The target is a tail assembly chaperone from Corynebacterium.

Target sequence: MSAKVFTWTINNGPKAGKTITLPADPVNKLGVGFHRRHRKDSPEEQMWAQVEALADDKNLDLIDTLWPDEFSEFMEAWQGGSMGESNESSES

Starting binder sequence: SEFMEKVKELVDELQKKQREALKSGSEEAEKEVKKLLKELKEEVKKLAKEGGISEELEDTAEARLQFAYNNFEYLVHMRRQREARNQ

The two are predicted to dock like this:
């Protein structure tokens, strides 16, 4: 089974032109234990916990270089694109 | 289980509303997502009572709804910070 990936080509900063690669559909890649462990975290803490759980070290280094405005856009594309998505996007 | 299948449907409903709100960007749509979260948590409580569901499983279901809402809330927060920086 091929894994779906999300890619983001960096627009700003020292790593412009490089590509971040992460699992598509990040919510479904996290197990129930993750939700349980983080149930009392703030939204910000939950967001960073998700990024750190799903990105390997190389992609975390790239994410660390993103300007705040670009990070916001990147997160909306990554998390918002899979948010509320039914099984419709898959030709499974 | 039947309870968890119903919870998944509620989470799907919340997430569809969240996607609509992110696409539109309106504060009205954002408020509707928050209102829906509260309604869906009440529905979880109702379903759990009717089904004799343990408090632990009910709390887990509510945590799933809250988790999806927290993601949405932080995305909106970051968007507002970006807009403030680019005023």
């Amino acid at each position: 089974m091929s894994a779906k990936v999300f890619t983001w080509t960096i627009n700003n900063g020292p790593k412009a032109g490089k590509t971040i690669t992460l699992p598509a559909d990040p919510v479904n890649k996290l197990g129930v234990g993750f939700h349980r462990r983080h149930r009392k975290d703030s939204p910000e803490e939950q967001m960073w916990a998700q990024v750190e759980a799903l990105a390997d070290d190389k992609n975390l280094d790239l994410i660390d270089t993103l300007w705040p405005d670009e990070f916001s856009e990147f997160m909306e594309a990554w998390q918002g694109g899979s948010m509320g998505e039914s099984n419709e996007s898959s030709e499974s | 289980s039947e309870f968890m299948e119903k919870v998944k449907e509620l989470v799907d409903e919340l997430q569809k509303k969240q996607r609509e709100a992110l696409k539109s960007g309106s504060e009205e749509a954002e408020k509707e997502v928050k209102k829906l979260l509260k309604e869906l948590k009440e529905e979880v409580k109702k379903l759990a009572k009717e089904g004799g569901i343990s408090e632990e499983l009910e709390d887990t279901a509510e945590a799933r709804l809250q988790f999806a809402y927290n993601n949405f809330e932080y995305l909106v927060h970051m968007r507002r910070q970006r807009e403030a920086r680019n005023q």

Every structure and binding outcome described here is a computational prediction, with nothing measured in the laboratory.

The binder's D59, in its third helix, has no lasting contact with the target. Is it true that D59E would impair recognition?

True, recognition is predicted to suffer, and the starting design remains the baseline, the design on which each new variant is built. The variant cannot be placed on the target with confidence. Glutamate keeps the charge and adds only a methylene group, and the contacts offer no explanation.

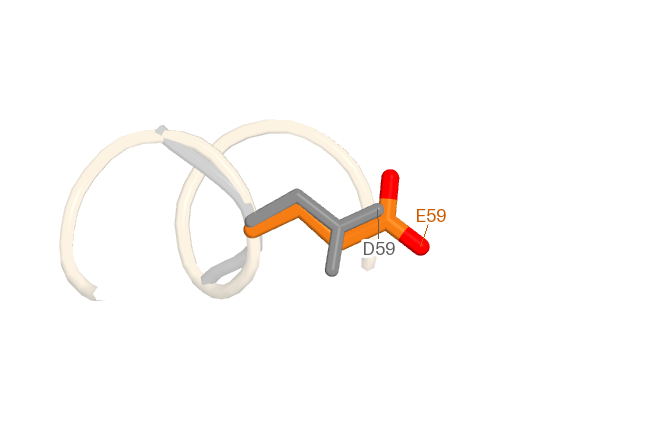
D59E laid onto the baseline's pose, with the old side chain gray and the new one orange; target residues, blue in these close-ups, are too distant to appear here. The close-ups each come from a single predicted structure, whose polar contacts are dashed; the description keeps to bonds found in a majority of the models.

In the same helix, the binder's R79 rests against the target's E76 and forms a salt bridge with it. Is the R79N variant a tighter or a looser binder than the baseline?

Looser, by prediction, so R79 stays. No reliable binding arrangement emerges. Asparagine is short and neutral, so it probably cannot replace arginine's reach or its attraction to the glutamate.

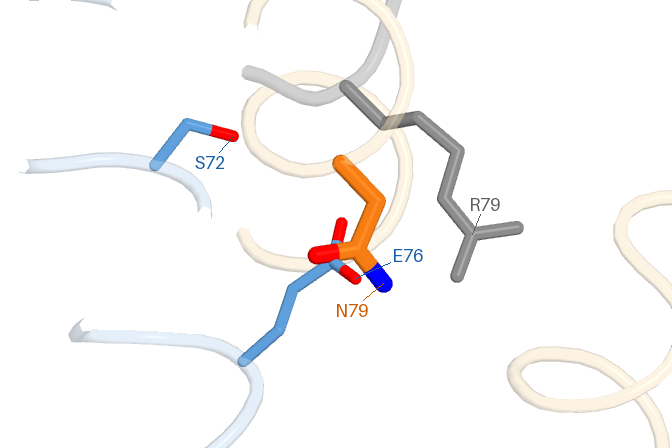
R79N laid onto the baseline's pose, with the target's S72 and E76.

The binder's F72, also in the third helix, only grazes the target's M83. Is F72N likely to hurt the interaction?

Yes, it is expected to hurt badly and is set aside. The model cannot settle on a complex. So slight a contact hardly explains the loss; the aromatic ring may instead support the binder's own fold, which a small polar side chain would do poorly.

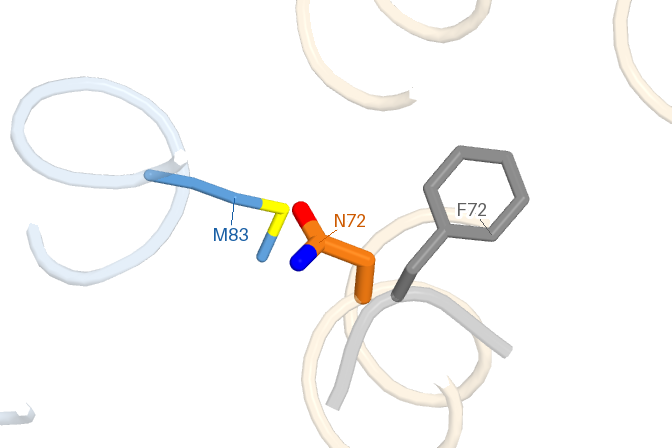
F72N laid onto the baseline's pose, with the target's M83.

R64, in the binder's third helix, holds no consistent contact with the target. Were the binder to carry R64M, how would it fare?

Likely better, and this variant becomes the baseline. M64 lies against the target's H35. In the binder's first helix, K8 now touches the target's N28, while D12 hydrogen-bonds to N28, though it also nears the like-charged target residue D25. A flexible, uncharged side chain plausibly suits the histidine ring better than arginine does and lets the neighboring helix settle.

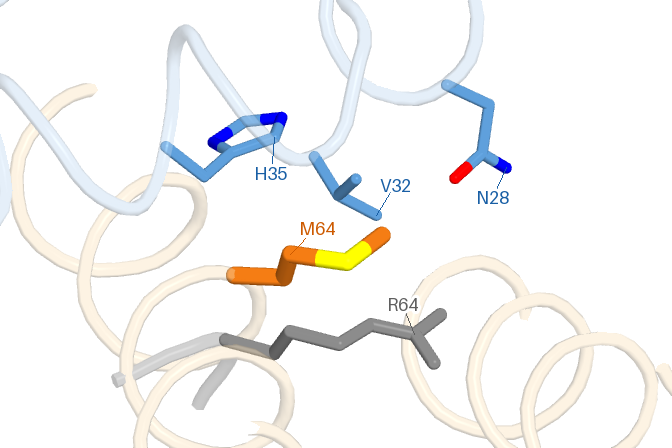
R64M with the target's N28, V32 and H35.

One turn along, the binder's F67 nestles among the target's V27, L30, F34, H35, Q46 and Q50. Would it be true to say that F67R impairs recognition?

True, the predicted damage is large, and the baseline stands. No trustworthy complex is obtained. The site is substantially hydrophobic, and burying a positive charge there without an acidic partner is probably costly.

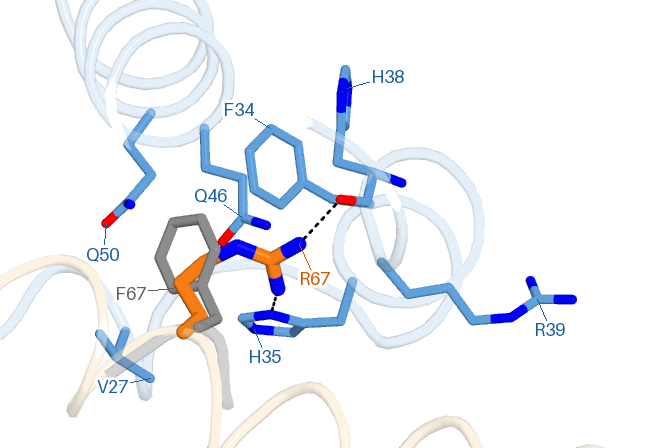
F67R with the target's V27, F34, H35, H38, R39, Q46 and Q50.

The binder's R79 still leans on the target's E76 and pairs with its charge. Does R79M make a tighter or a looser binder?

Looser, the model predicts, and arginine is kept. M79 still touches E76 but forms no salt bridge. New contacts from the binder's Q15 and R19 to the target's M83 do not make up the difference. Since both asparagine and methionine fall short, the positive charge appears to matter beyond simple length.

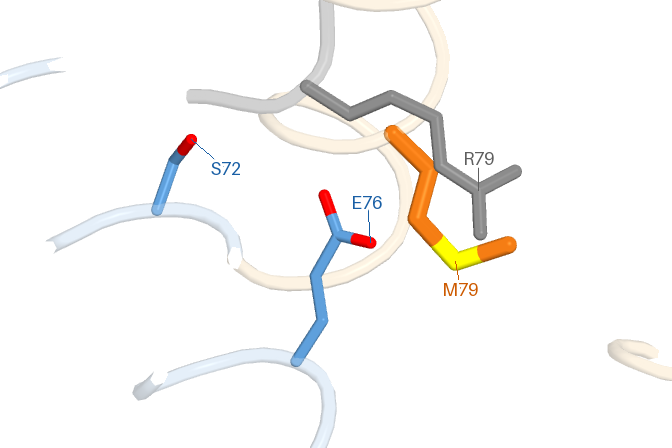
R79M with the target's S72 and E76.

R19, in the binder's first helix, lies over the target's G80 and G81. Is R19K likely to hurt the interaction?

No, the predicted interaction stays about the same, and the baseline is unchanged. K19 covers the same glycines, suggesting that this spot has no particular need for arginine's guanidinium group.

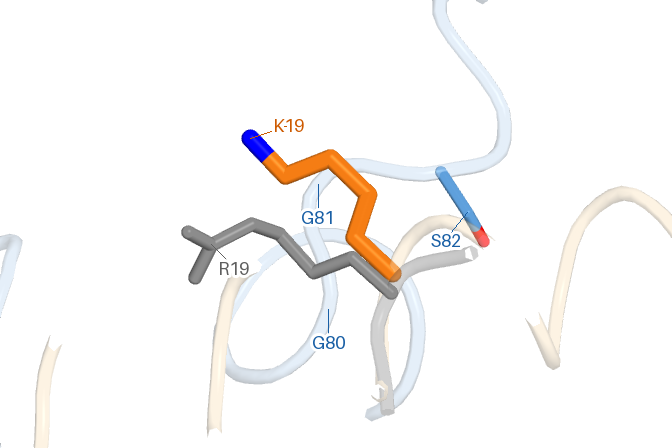
R19K with the target's G80, G81 and S82.

Neither K17 in the binder's first helix nor E62 in its third keeps contact with the target. How would a variant carrying K17V and E62L fare?

Likely on par with the baseline, and neither substitution is carried forward. V17 and L62 also stay clear of the target, so their added hydrophobicity presumably has nothing there to act on.

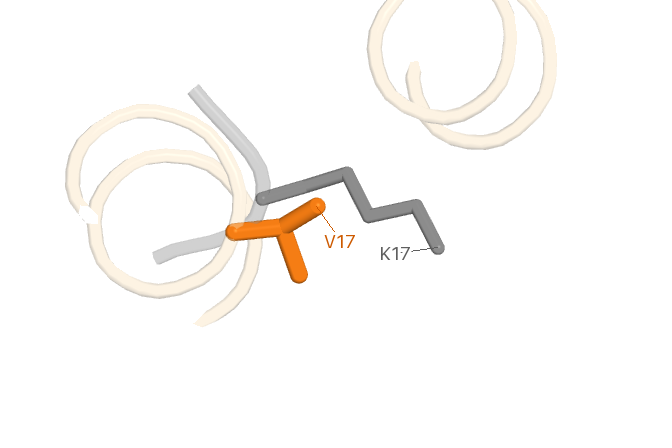
K17V, with no target residue near enough to be drawn.

The binder's R19 covers the target's G80 and G81, while its T60, in the third helix, touches the target's V32. Is it true that R19A together with T60V would impair recognition?

Not true; computed recognition holds roughly steady, and the baseline stays. A19 only brushes the glycines, while V60 meets both V32 and R36 of the target. Either both substitutions matter little, or a loss at one offsets a gain at the other.

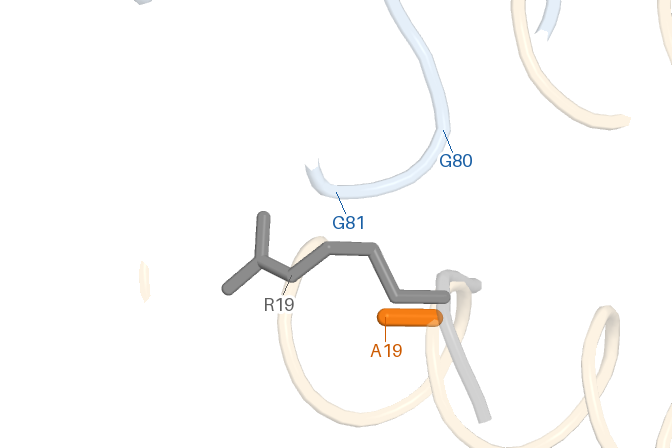
R19A with the target's G80 and G81.

Late in the third helix, the binder's R82 lies along the target's D69, S72 and E73, with a hydrogen bond to S72 and a salt bridge to E76. Is the R82H variant tighter or looser?

Looser in the prediction, so R82 remains. H82 touches and hydrogen-bonds to D69, but the other contacts disappear. Histidine is shorter and mostly neutral, which probably leaves it unable to span this acidic patch.

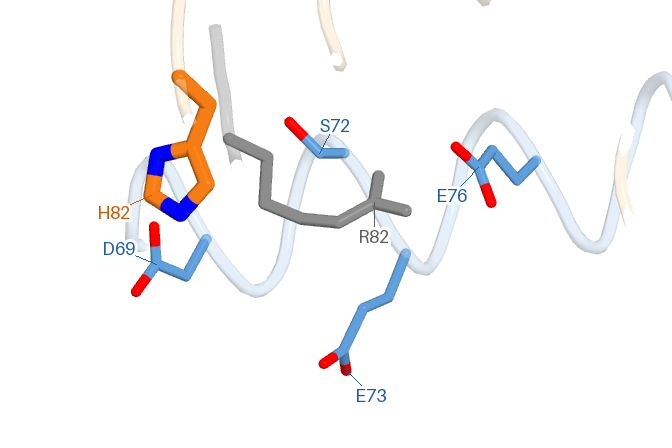
R82H with the target's D69, S72, E73 and E76.

The binder's T60 touches the target's V32, and its F67 sits among the target's V27, L30, F34, H35, Q46 and Q50. Are T60V and F67L together likely to hurt the interaction?

No, they are predicted to help, and both enter the baseline. V60 meets V32 and R36, L67 retains V27, Q46 and Q50, and the binder's N71 gains contact with the target's M47. Unlike arginine, leucine keeps position 67 nonpolar, and its smaller size may ease the fit. T60V brought no net gain alongside R19A, but neither substitution is tested alone, so the credit belongs to the pair.

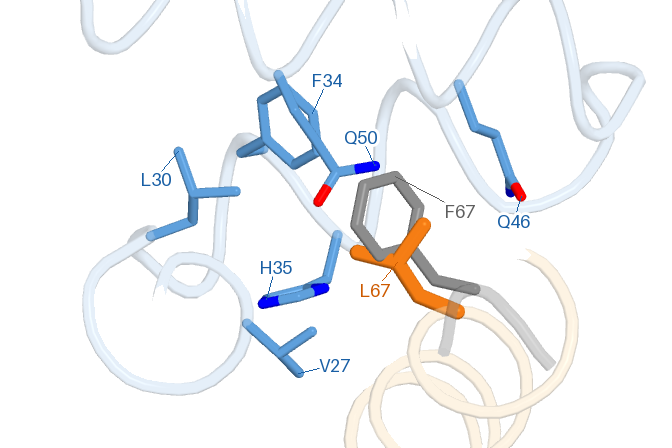
F67L with the target's V27, L30, F34, H35, Q46 and Q50.

L75, in the binder's third helix, fits against the target's M75, E76 and Q79. Were the binder to carry L75F, how would it fare?

Likely worse than the baseline, which keeps its leucine. F75 touches only E76. The larger, rigid ring seemingly cannot follow the surface that the branched side chain fits.

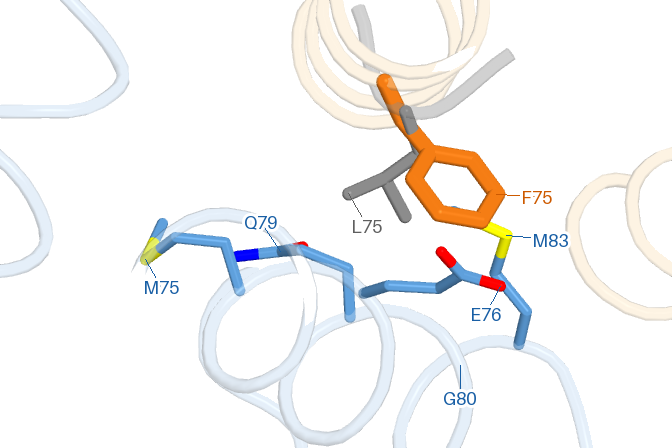
L75F with the target's M75, E76, Q79, G80 and M83.

The binder's Q15, in the first helix, skims the target's D25 and V27, and its A63, in the third, skims the target's H35 and R39. Is it true that Q15F with A63K would impair recognition?

True, a severe loss is predicted, and both are discarded. The variant has no dependable placement on the target. Phenylalanine could crowd the interface, and lysine could be repelled by the target's R39, but their effects cannot be separated.

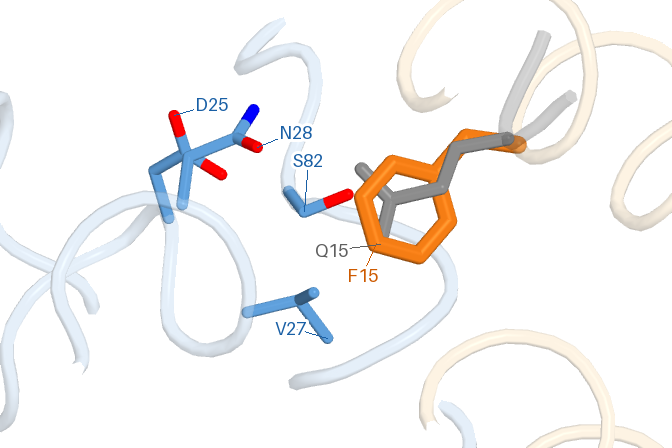
Q15F with the target's D25, V27, N28 and S82.

Y74, in the binder's third helix, rests on the target's E44 and M47. Is the Y74V variant a tighter or a looser binder?

Tighter, by prediction, and it becomes the baseline. V74 sits against the target's P43 instead. Elsewhere the binder's R19 gains contact with the target's G81, and its N71 loses contact with M47. A compact nonpolar side chain may suit the proline and let the helix seat more comfortably, though the contacts alone do not establish why.

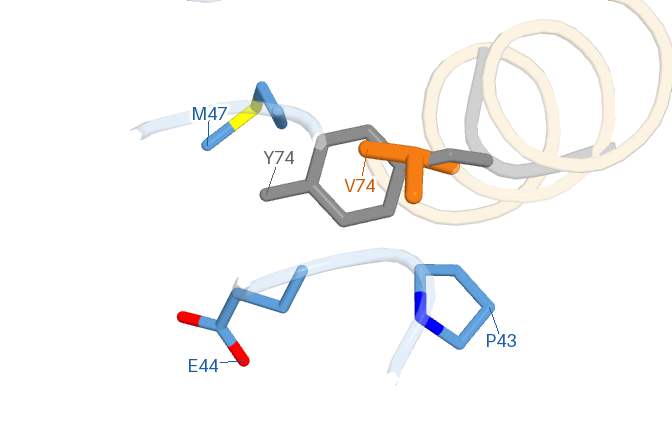
Y74V with the target's P43, E44 and M47.

In the third helix, the binder's M64 touches the target's H35, and its M78 lies against the target's F71, S72 and M75. Are M64F and M78R together likely to hurt the interaction?

Yes, the modelled harm is large, and both methionines stay. F64 still touches H35, while R78 leaves its former partners for a salt bridge with the target's E44. The binder's L67 gains the target's H35, and V74 and L75 gain M47, but R19 loses its G81 contact and R82 its hydrogen bond to S72. Giving up a largely hydrophobic patch is a plausible cause, although M64F may share the blame.

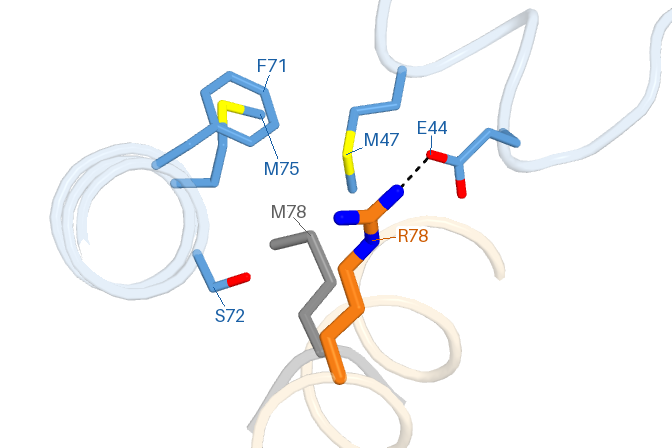
M78R with the target's E44, M47, F71, S72 and M75.

K8, in the binder's first helix, touches the target's N28 and makes a backbone hydrogen bond with it. How would the binder fare with K8E?

Likely on par with the baseline, so K8 is retained. E8 preserves both interactions, which suggests that they depend little on the side chain's charge.

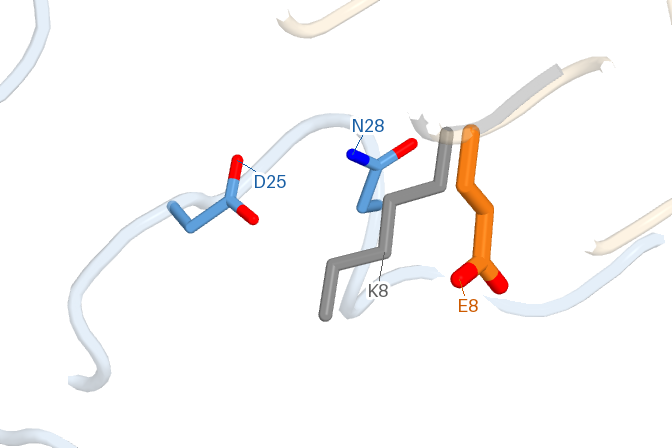
K8E with the target's D25 and N28.

A68, in the binder's third helix, lightly brushes the target's V27. Is it true that A68Q would impair recognition?

Not true; predicted recognition stays about level, and the substitution is not adopted. Q68 makes fuller contact with V27, and the binder's L22 reaches the target's G80. Added contact alone is apparently not enough, perhaps because a polar amide gains little beside valine.

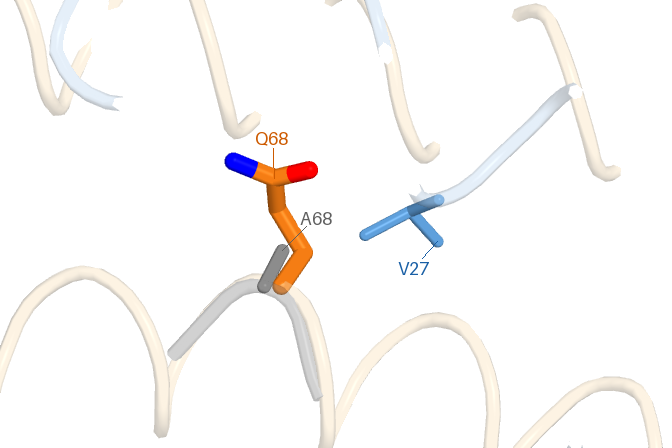
A68Q with the target's V27.

The best design overall carries T60V, R64M, F67L and Y74V. It has a confidently modelled interface and is predicted to bind far better than the starting design.

Final binder sequence: SEFMEKVKELVDELQKKQREALKSGSEEAEKEVKKLLKELKEEVKKLAKEGGISEELEDVAEAMLQLAYNNFEVLVHMRRQREARNQ

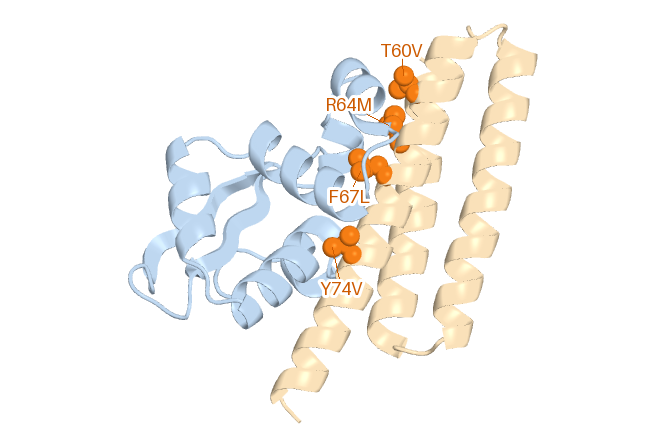
The whole final complex, with the target pale blue, the binder pale orange and the side chains that differ from the start shown as orange spheres.

What does this target want from a binder? The predictions favor an interface carried mainly by the binder's third helix, with nonpolar side chains of modest size along much of it: V60 against the target's V32, M64 against H35, L67 against V27, Q46 and Q50, V74 against P43, L75 against M75, E76 and Q79, and M78 against F71, S72 and M75. Among these, the binder's N70 and N71 supply hydrogen bonds to the target's Q46, Q50 and Q79.

Toward the end of that helix, the predictions favor long, positive side chains, with the binder's R79 and R82 pairing with the target's E76. The binder's R85 and N86 engage the target's D69, though neither is varied. The first helix adds contacts around the target's N28, G80 and G81, and tolerates the changes tried at binder positions 8 and 19.

The predictions argue against arginine at binder position 67, an aromatic ring at 75, loss of the arginines at 79 or 82, and the pairs Q15F with A63K and M64F with M78R. They also favor keeping the binder's D59 and F72, even though these make little or no contact with the target.